Mutations in an antibody Fv directed against a DUF3828 domain-containing protein

The surface covered by this antibody Fv lies on a DUF3828 domain-containing protein from Enterobacteriaceae. In the starting model it comprises the end of a helix and its adjoining loop, a stretch rich in acidic and aromatic residues, and the C-terminal tail. All structures and binding effects here are computed and await experimental confirmation.

Target: MAGHSDPIERAVKFNSWYVNQINKDIFPITDGNEIDKYVTASTMKKLRHAQDPRYADEEFYEADIFLKAQYVGDDWPQNVTAIAGDTDPVCVNVYIAFGKKKDHIVIDCMVKEDNLWKVQSVSAVEFSRNLTIPN

Starting Fv: VH: EVQLVESGGGLVQPDGSLRLSCAVSGYFSSGKDFMNWIRQAPGKGLEWVASVYNGSDEAYNPSVKGRITISRDDSKNTFYLQMNSLRAEDTAVYYCARQVVGDDGSFIAVWGQGTLVTVSS VL: DIQLTQSPSSLSASVGDRVTITCRASQSISGNLNAFFNWYQQKPGKAPKLLIYAEDRLQSGVPSRFSGSGSGTDFTLTISSLQPEDFATYYCQQRYFNKTTFGQGTKVEIK

Predicted starting complex, target first:
Amino acid sequence: MAGHSDPIERAVKFNSWYVNQINKDIFPITDGNEIDKYVTASTMKKLRHAQDPRYADEEFYEADIFLKAQYVGDDWPQNVTAIAGDTDPVCVNVYIAFGKKKDHIVIDCMVKEDNLWKVQSVSAVEFSRNLTIPN
Amino acid sequence: EVQLVESGGGLVQPDGSLRLSCAVSGYFSSGKDFMNWIRQAPGKGLEWVASVYNGSDEAYNPSVKGRITISRDDSKNTFYLQMNSLRAEDTAVYYCARQVVGDDGSFIAVWGQGTLVTVSS
Amino acid sequence: DIQLTQSPSSLSASVGDRVTITCRASQSISGNLNAFFNWYQQKPGKAPKLLIYAEDRLQSGVPSRFSGSGSGTDFTLTISSLQPEDFATYYCQQRYFNKTTFGQGTKVEIK
């Protein structure tokens, strides 16, 4: 049943859902379990462990693990697009762009768990736009 | 060391327009950091207005969305806040502010001195 | 939006007093890697200045008499021995992604 969706469609659905949860002031990793529909159990165990105050000093994240940013652009919720994909022995990799300019890109490693395509990990695309203010 | 200087404030009529400027001096690494406009009505607290991220991504307080645009002129090393359809409740000191994003926190590291906008009824 | 409520709104104190200011968030923000909590000081006619970041970490150049504590929804700024230069208004601040809110402020006045 759940294996009917392709990994591209699932990755887009997850990222669109995720940004919209943030805009509602919901903490998707800790507020309930809806994220478990989209992200593998092993990844969620690791992320929930990292959110526990007892272990906060052991792991630090500069940016949100899924968005690879500490912000959501105003046009991102309506503009989540799959722009490329490839396959390796572990994952179907889906390249997700945010915003109309499509200049913020992440790579979702999609794997099948219980006949559902789920996010196992997320990588940043190394190219990014920088704000530089010369002296 | 980064310094921020706001200008362009003044007295304006309701429904009028005004453009605020934030002149930036010193080195600013934009890989993780971003710029904010924050305002403070007389005798009141601080309120976030708008931000620009990673060069091009923007976000606005819903209370001002559609009336306010943040922009940048790289040739002048300056950020702008274009304010349209001004109302009495927009009367405030407007601060330009640099947000640091680091491993262990995110905070406003540098504030300008502010520029006063007065919208007379 | 996450709302921040400071208490008290104002207080009067003498040099040497221990001062405590509280800030309550409308939802828990401790232990969330995407939410941040800070304290600022603002003197009349001046821009705010960072005192405490990441809930309890002292900013460089800030005197050690300032300290931050708290978790979950309840946070505290303490001044262990108030000095003449500490009479100011203090603001708590949180950030969740692009959304930033401030407490309404606590004015510390000379008695």

Each chain is numbered sequentially, without an antibody numbering scheme. Binder residues are identified as heavy-chain or light-chain, and the residues they contact belong to the target. Each candidate is made from, and compared with, the parent sequence, meaning the best design so far.

The first candidate mutates light-chain asparagine 34 to methionine in CDR-L1, where the asparagine hydrogen-bonds to target Asp64. What this produces is tighter predicted binding, and the mutation is carried forward. Methionine lies against Tyr61, Ala63, Asp64 and Gln70, suggesting that broader packing by a long, flexible side chain outweighs the lost hydrogen bond.

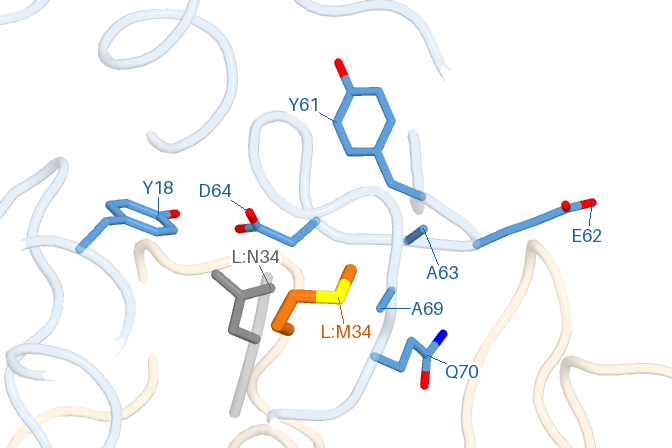
Light-chain asparagine 34 to methionine near Tyr61, Asp64 and Gln70, with the old side chain gray, the new one orange and target residues blue. Each close-up shows one of several predicted models, with close polar atoms joined by dashes; the description keeps to bonds found in a majority of the models.

The binder is next changed by heavy-chain aspartate 103 to threonine (CDR-H3) and light-chain tyrosine 96 to methionine (CDR-L3). The aspartate sits near the like-charged Glu62, while the tyrosine covers Ile22, Asp25, Ile26 and Phe27 and hydrogen-bonds to the Ile26 backbone. What follows is severe impairment of predicted binding. Threonine meets Glu59, but methionine retains only Phe27, so losing the ring probably costs more than any relief of repulsion returns.

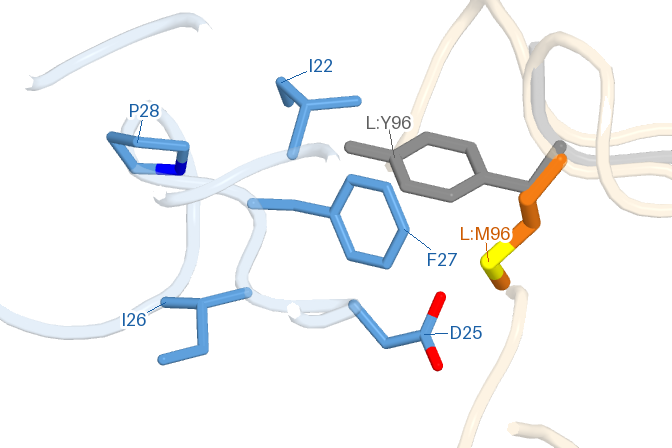
Light-chain tyrosine 96 to methionine, with target Ile22, Asp25, Ile26 and Phe27.

Another candidate combines heavy-chain phenylalanine 28 to arginine and aspartate 57 to serine with light-chain tyrosine 96 to phenylalanine and phenylalanine 97 to isoleucine. The heavy-chain residues touch Leu131 and Tyr71, respectively, and the light-chain rings span Ile22, the Phe27 loop, Asp64, Gln70 and Tyr71. This variant is modelled as a badly compromised binder. Arginine finds no steady partner, serine bonds to Trp76, and the new phenylalanine loses Asp25 and Ile26. Isoleucine keeps its predecessor's partners, though perhaps with a poorer fit. No single cause can be isolated.

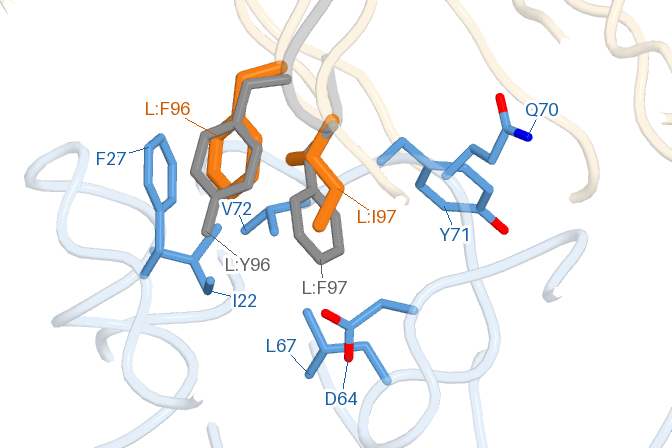
Light-chain phenylalanine 97 to isoleucine and tyrosine 96 to phenylalanine, with target Ile22, Phe27, Asp64 and Tyr71.

Heavy-chain glycine 55 to arginine (CDR-H2) and light-chain arginine 57 to threonine (CDR-L2) replace residues that only graze target Arg129 and Asp57, respectively. Should both be made, recognition is expected to continue essentially unaltered, and the parent sequence stands. The new arginine hydrogen-bonds to His104 and the backbone of target Asp103 and rests on Glu126 and Phe127, additions that bring no evident gain.

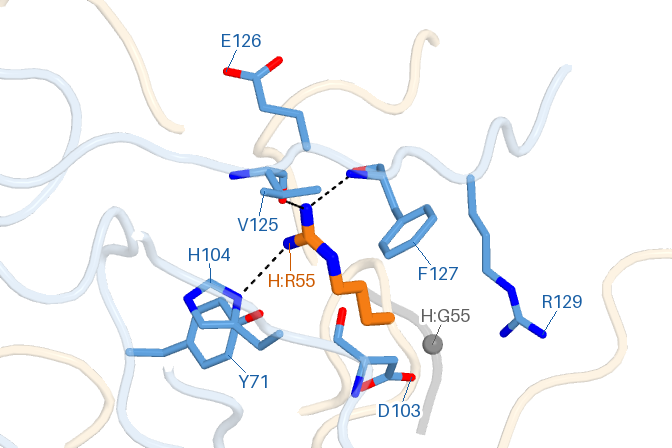
Heavy-chain glycine 55 to arginine, with target Asp103, His104, Glu126 and Phe127.

Heavy-chain phenylalanine 28 to tyrosine (CDR-H1) is paired with light-chain asparagine 32 to proline (CDR-L1), at positions touching Leu131 and Phe27, respectively. Computed target engagement is comparable to that of the parent sequence, which is retained. Tyrosine has no stable contact and proline meets Tyr61. The Fv shifts, gaining packing on Gln70 and Tyr71 that may offset lost bonds to Asp74.

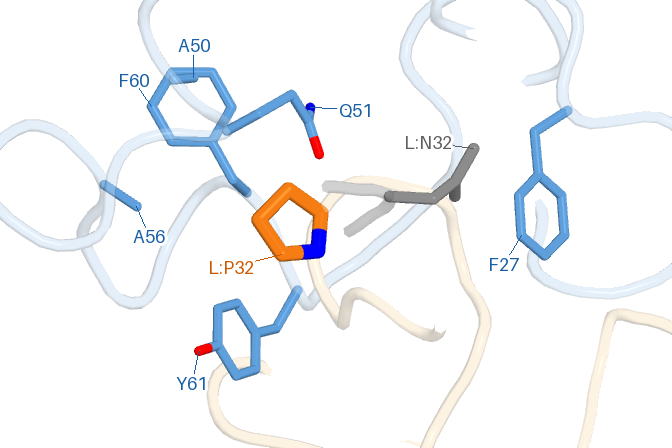
Light-chain asparagine 32 to proline, with target Phe27, Gln51 and Tyr61.

Light-chain arginine 95 to serine removes a CDR-L3 side chain that hydrogen-bonds to both the backbone and side chain of Gln70. The mutation produces weaker predicted binding. Serine makes no lasting contact, and light-chain Phe36 also loses its hold on Gln70. Because this mutation stands alone, the loss can be assigned to it, most likely because serine is too short to supply those bonds.

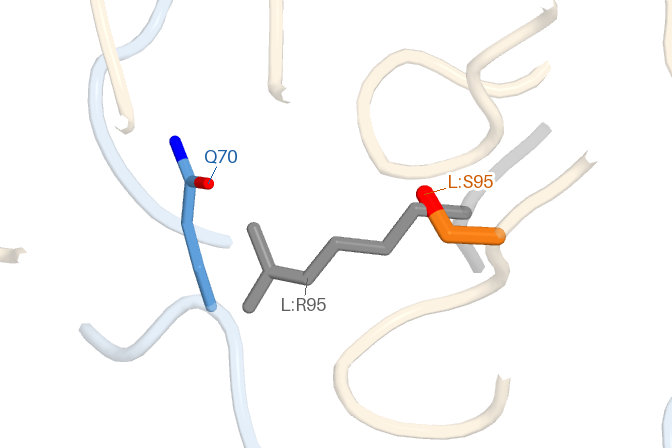
Light-chain arginine 95 to serine, with target Gln70.

The parent sequence is then changed by heavy-chain aspartate 103 to serine, beside Glu62, and light-chain tyrosine 96 to arginine, over Ile22 and the Asp25 to Phe27 loop. A large impairment follows in the model. Serine touches Glu62, while arginine keeps only Phe27 and forms no salt bridge with Asp25. Like methionine, it seems a poor substitute for a flat ring on this largely hydrophobic patch, although neither is tested alone.

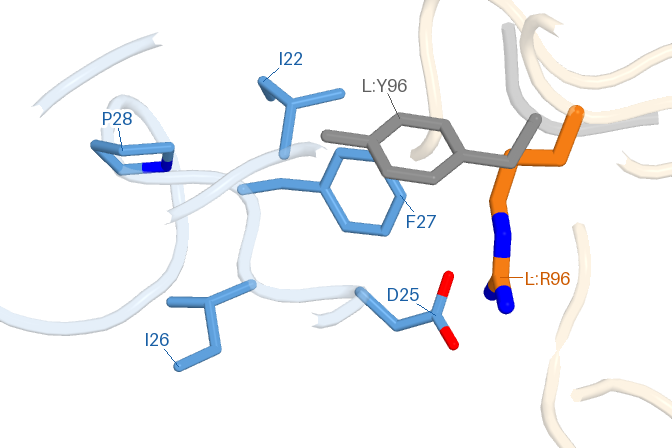
Light-chain tyrosine 96 to arginine, with target Ile22, Asp25, Ile26 and Phe27.

Heavy-chain asparagine 54 to proline (CDR-H2) comes with light-chain leucine 33 to serine (CDR-L1). The asparagine bonds through its backbone to Arg129, and the leucine leans on Gln51 and Tyr61. This variant behaves as an improved binder in the prediction and becomes the parent sequence. Serine hydrogen-bonds to the Phe60 backbone, whereas proline merely brushes Tyr71. The new bond, a stiffer CDR-H2, or both could be responsible.

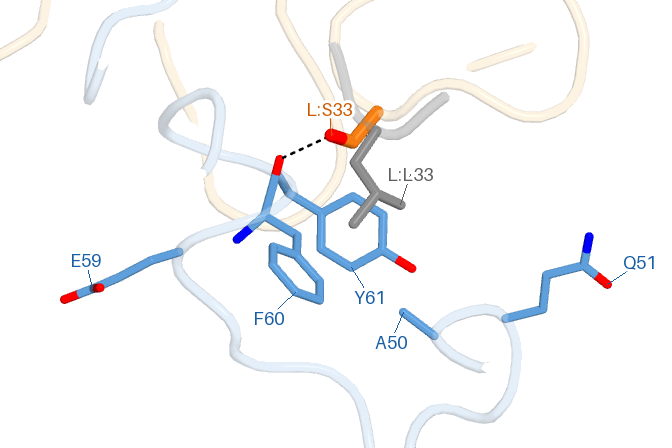
Light-chain leucine 33 to serine, with target Gln51, Phe60 and Tyr61.

Heavy-chain serine 56 to tyrosine and light-chain isoleucine 29 to tyrosine replace, respectively, a hydrogen-bond partner of target Asp103 and a marginal neighbour of Phe27. Should these be made, recognition is predicted to deteriorate sharply. The heavy-chain tyrosine meets Tyr71 and the light-chain tyrosine bonds to the Asp25 backbone, but the Fv moves and loses bonds to Asp74 and Gln70. One or both rings may be too bulky for the original fit.

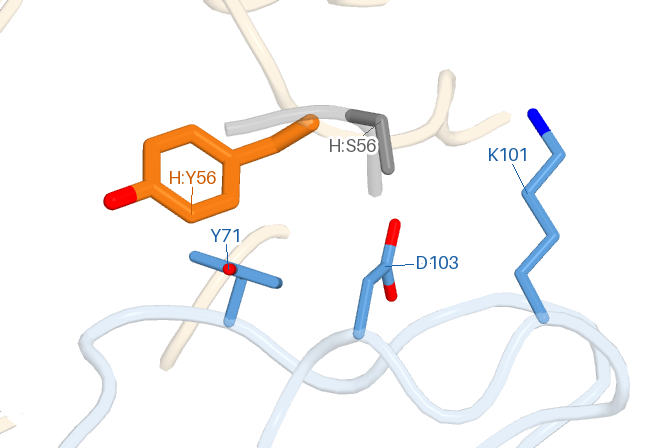
Heavy-chain serine 56 to tyrosine, with target Tyr71, Lys101 and Asp103.

The next candidate carries heavy-chain aspartate 57 to alanine and glycine 102 to asparagine. The aspartate contacts Tyr71 and hydrogen-bonds to Trp76, close to the negative charges of target Asp75 and Asp103, and the glycine skims Tyr61 and Glu62. Modelled engagement is about level with the parent sequence, and neither mutation is kept. Alanine still touches both rings and asparagine stays peripheral, so reduced repulsion may balance the lost bond.

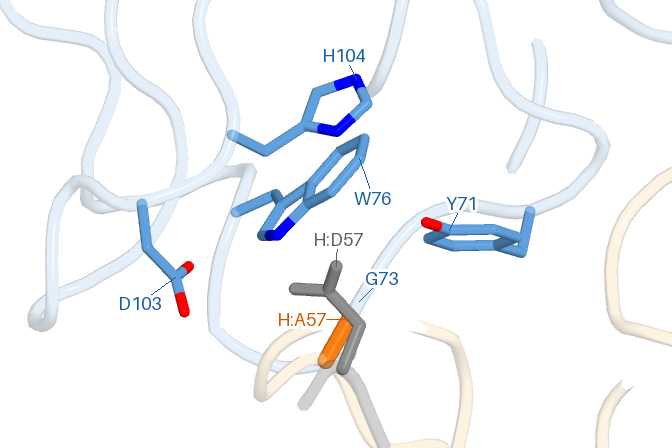
Heavy-chain aspartate 57 to alanine, with target Tyr71, Trp76 and Asp103.

Light-chain serine 30 to arginine accompanies light-chain phenylalanine 97 to isoleucine. The serine scarcely reaches Phe27, whereas the phenylalanine nestles among Ile22, Asp64, Leu67, Gln70, Tyr71 and Val72. What the pair produces is much weaker predicted binding. Arginine only grazes Thr30, isoleucine loses Asp64 and Leu67, and the Fv shifts. A smaller, branched side chain probably fills this site poorly, in keeping with the earlier candidate that contains it.

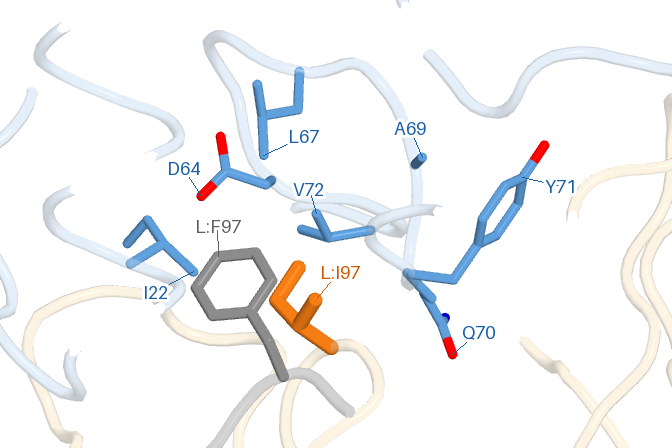
Light-chain phenylalanine 97 to isoleucine, with target Ile22, Asp64, Leu67 and Tyr71.

The binder is changed by heavy-chain serine 56 to tyrosine together with light-chain isoleucine 29 to phenylalanine, arginine 95 to glutamine and tyrosine 96 to methionine. In that order, the original residues bond to target Asp103, brush Phe27, bond to Gln70 and cover the patch around Ile26. What follows is a large predicted impairment. The complex cannot be modelled reliably, so new contacts are unknown, but disturbing both CDR-L3 positions is a plausible cause.

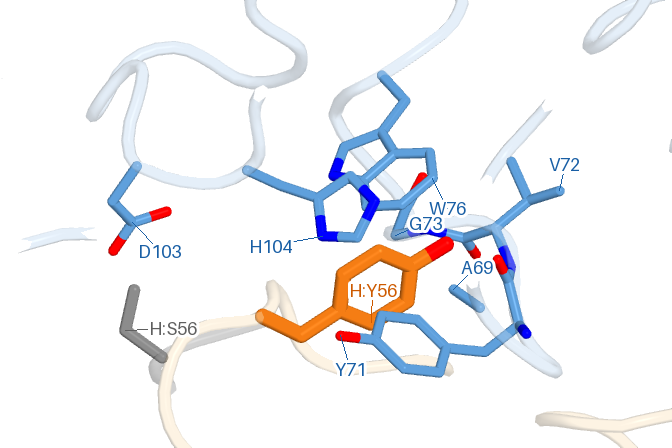
Heavy-chain serine 56 to tyrosine, with the variant superimposed on the earlier design's pose near target Tyr71, Trp76 and Asp103.

Heavy-chain tyrosine 53 to phenylalanine removes the hydroxyl from a CDR-H2 ring resting on Tyr71. The variant is computed to be roughly equivalent to the parent sequence and is not adopted. Phenylalanine preserves the contact, implying that the hydroxyl contributes little.

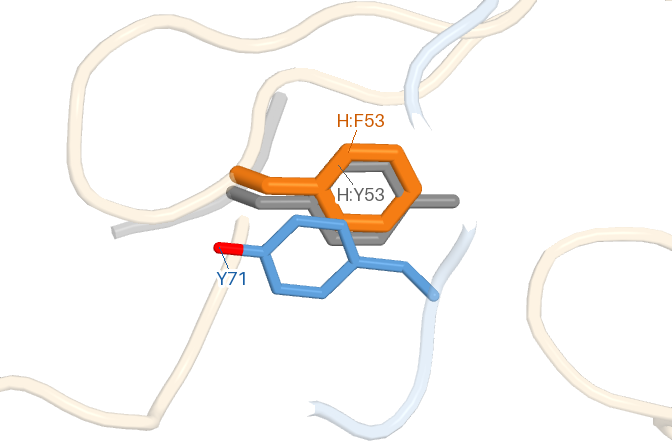
Heavy-chain tyrosine 53 to phenylalanine, with target Tyr71.

Heavy-chain aspartate 57 to glutamate, beside Tyr71 and Trp76, is joined by light-chain glutamine 27 to histidine, asparagine 32 to lysine and asparagine 98 to serine. These light-chain residues contact the Asp25 backbone, Phe27, and Tyr71 and Val72, respectively. With all four made, recognition is expected to continue much as before, and the parent sequence remains. Histidine loses the Asp25 bond, but glutamate keeps the aspartate's partners, lysine stays on Phe27 and serine still bonds to the Val72 backbone, which may explain the tolerance.

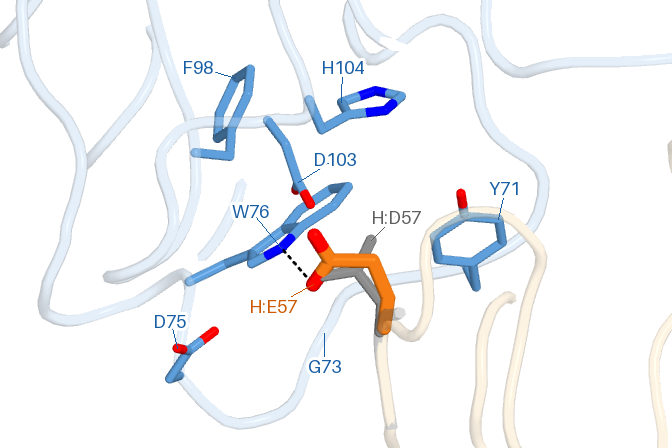
Heavy-chain aspartate 57 to glutamate, with target Tyr71, Asp75, Trp76 and Asp103.

Another candidate combines heavy-chain glycine 55 to arginine with light-chain tyrosine 96 to phenylalanine, phenylalanine 97 to tyrosine and asparagine 98 to serine. The glycine has no steady contact, while the light-chain residues cover the Phe27 loop, the site between Ile22 and Asp64, and Val72. Predicted engagement improves relative to the parent sequence, and all four mutations are carried forward.

The new tyrosine keeps a ring against Ile22 and Tyr71 and adds a hydrogen bond to Asp64. Phenylalanine preserves the loop packing without the Ile26 bond, serine retains the Val72 bond, and arginine only skims target Asp103 and Ser128. The Asp64 bond is a reasonable explanation, since the other mutations appear earlier in candidates that do not improve, but no variant isolates it.

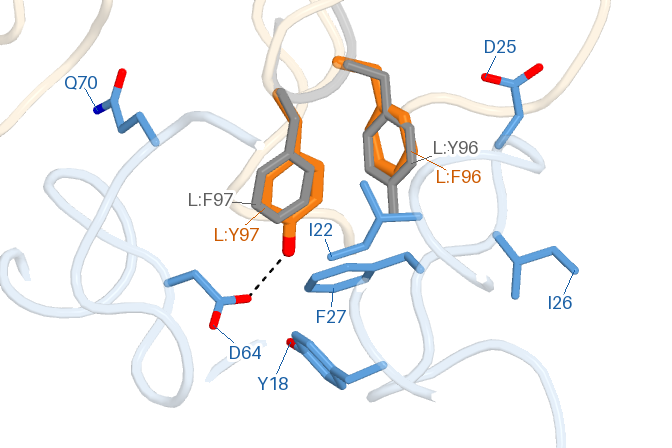
Light-chain phenylalanine 97 to tyrosine and tyrosine 96 to phenylalanine, with target Ile22, Ile26, Phe27 and Asp64.

Heavy-chain tyrosine 53 to phenylalanine recurs in this new background, again opposite Tyr71. It produces essentially unaltered predicted binding and is not kept. The rings remain in contact, further suggesting that the hydroxyl is dispensable.

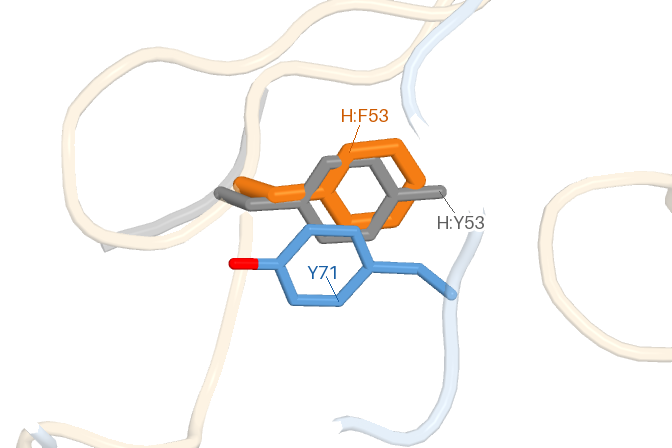
Heavy-chain tyrosine 53 to phenylalanine beside target Tyr71.

The binder is changed by heavy-chain glycine 102 to glutamate, at a CDR-H3 position in faint contact with Glu62 and Gln70. No clear net effect on computed binding follows, and the parent sequence stays. Glutamate has no steady partner, which may be why its charge is tolerated near an acidic surface.

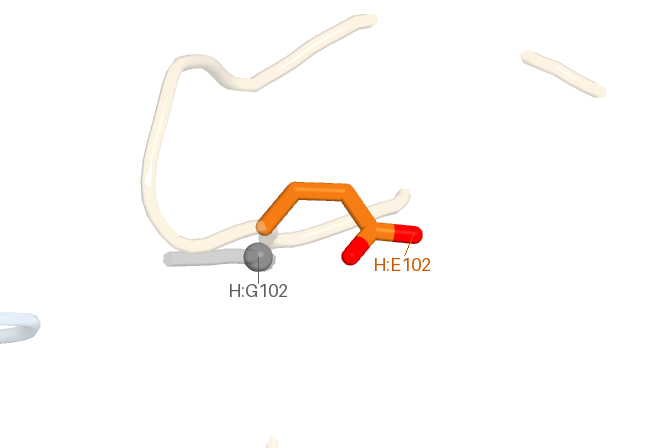
Heavy-chain glycine 102 to glutamate, with no target residue near enough to draw.

The best design overall carries heavy-chain Pro54 and Arg55 with light-chain Ser33, Met34, Phe96, Tyr97 and Ser98. It is predicted to bind far better than the starting Fv, and its interface is modelled with confidence.

Final Fv: VH: EVQLVESGGGLVQPDGSLRLSCAVSGYFSSGKDFMNWIRQAPGKGLEWVASVYPRSDEAYNPSVKGRITISRDDSKNTFYLQMNSLRAEDTAVYYCARQVVGDDGSFIAVWGQGTLVTVSS VL: DIQLTQSPSSLSASVGDRVTITCRASQSISGNSMAFFNWYQQKPGKAPKLLIYAEDRLQSGVPSRFSGSGSGTDFTLTISSLQPEDFATYYCQQRFYSKTTFGQGTKVEIK

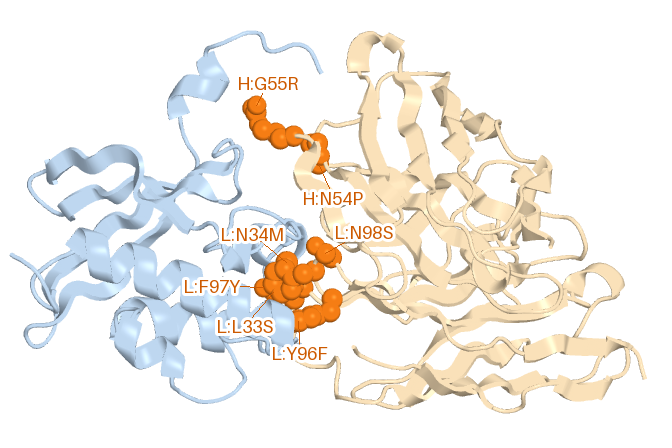
The whole final complex, with the target pale blue, the binder pale orange and side chains that differ from the start as orange spheres.

The predictions favor an interface centred on CDR-L3. Light-chain position 95 calls for the reach of arginine to bond with Gln70, position 96 for an aromatic ring over Ile22 and the Phe27 loop, and position 97 for another ring, possibly best as a tyrosine bonding to Asp64. Methionine is preferred to asparagine at light-chain position 34, and light-chain Ser33 is favored jointly with heavy-chain Pro54. Around this core, either tested ring at heavy-chain position 53 serves against Tyr71, and heavy-chain Lys32 and Lys65, never varied, form modelled salt bridges with Glu62 and Asp74.

Heavy-chain positions 57 and 102 accept some variation with little predicted effect. The predictions disfavor shortening light-chain Arg95 to serine and, on the evidence of combined mutations, removing either ring at light-chain positions 96 and 97 or placing bulky aromatics together at heavy-chain position 56 and light-chain position 29.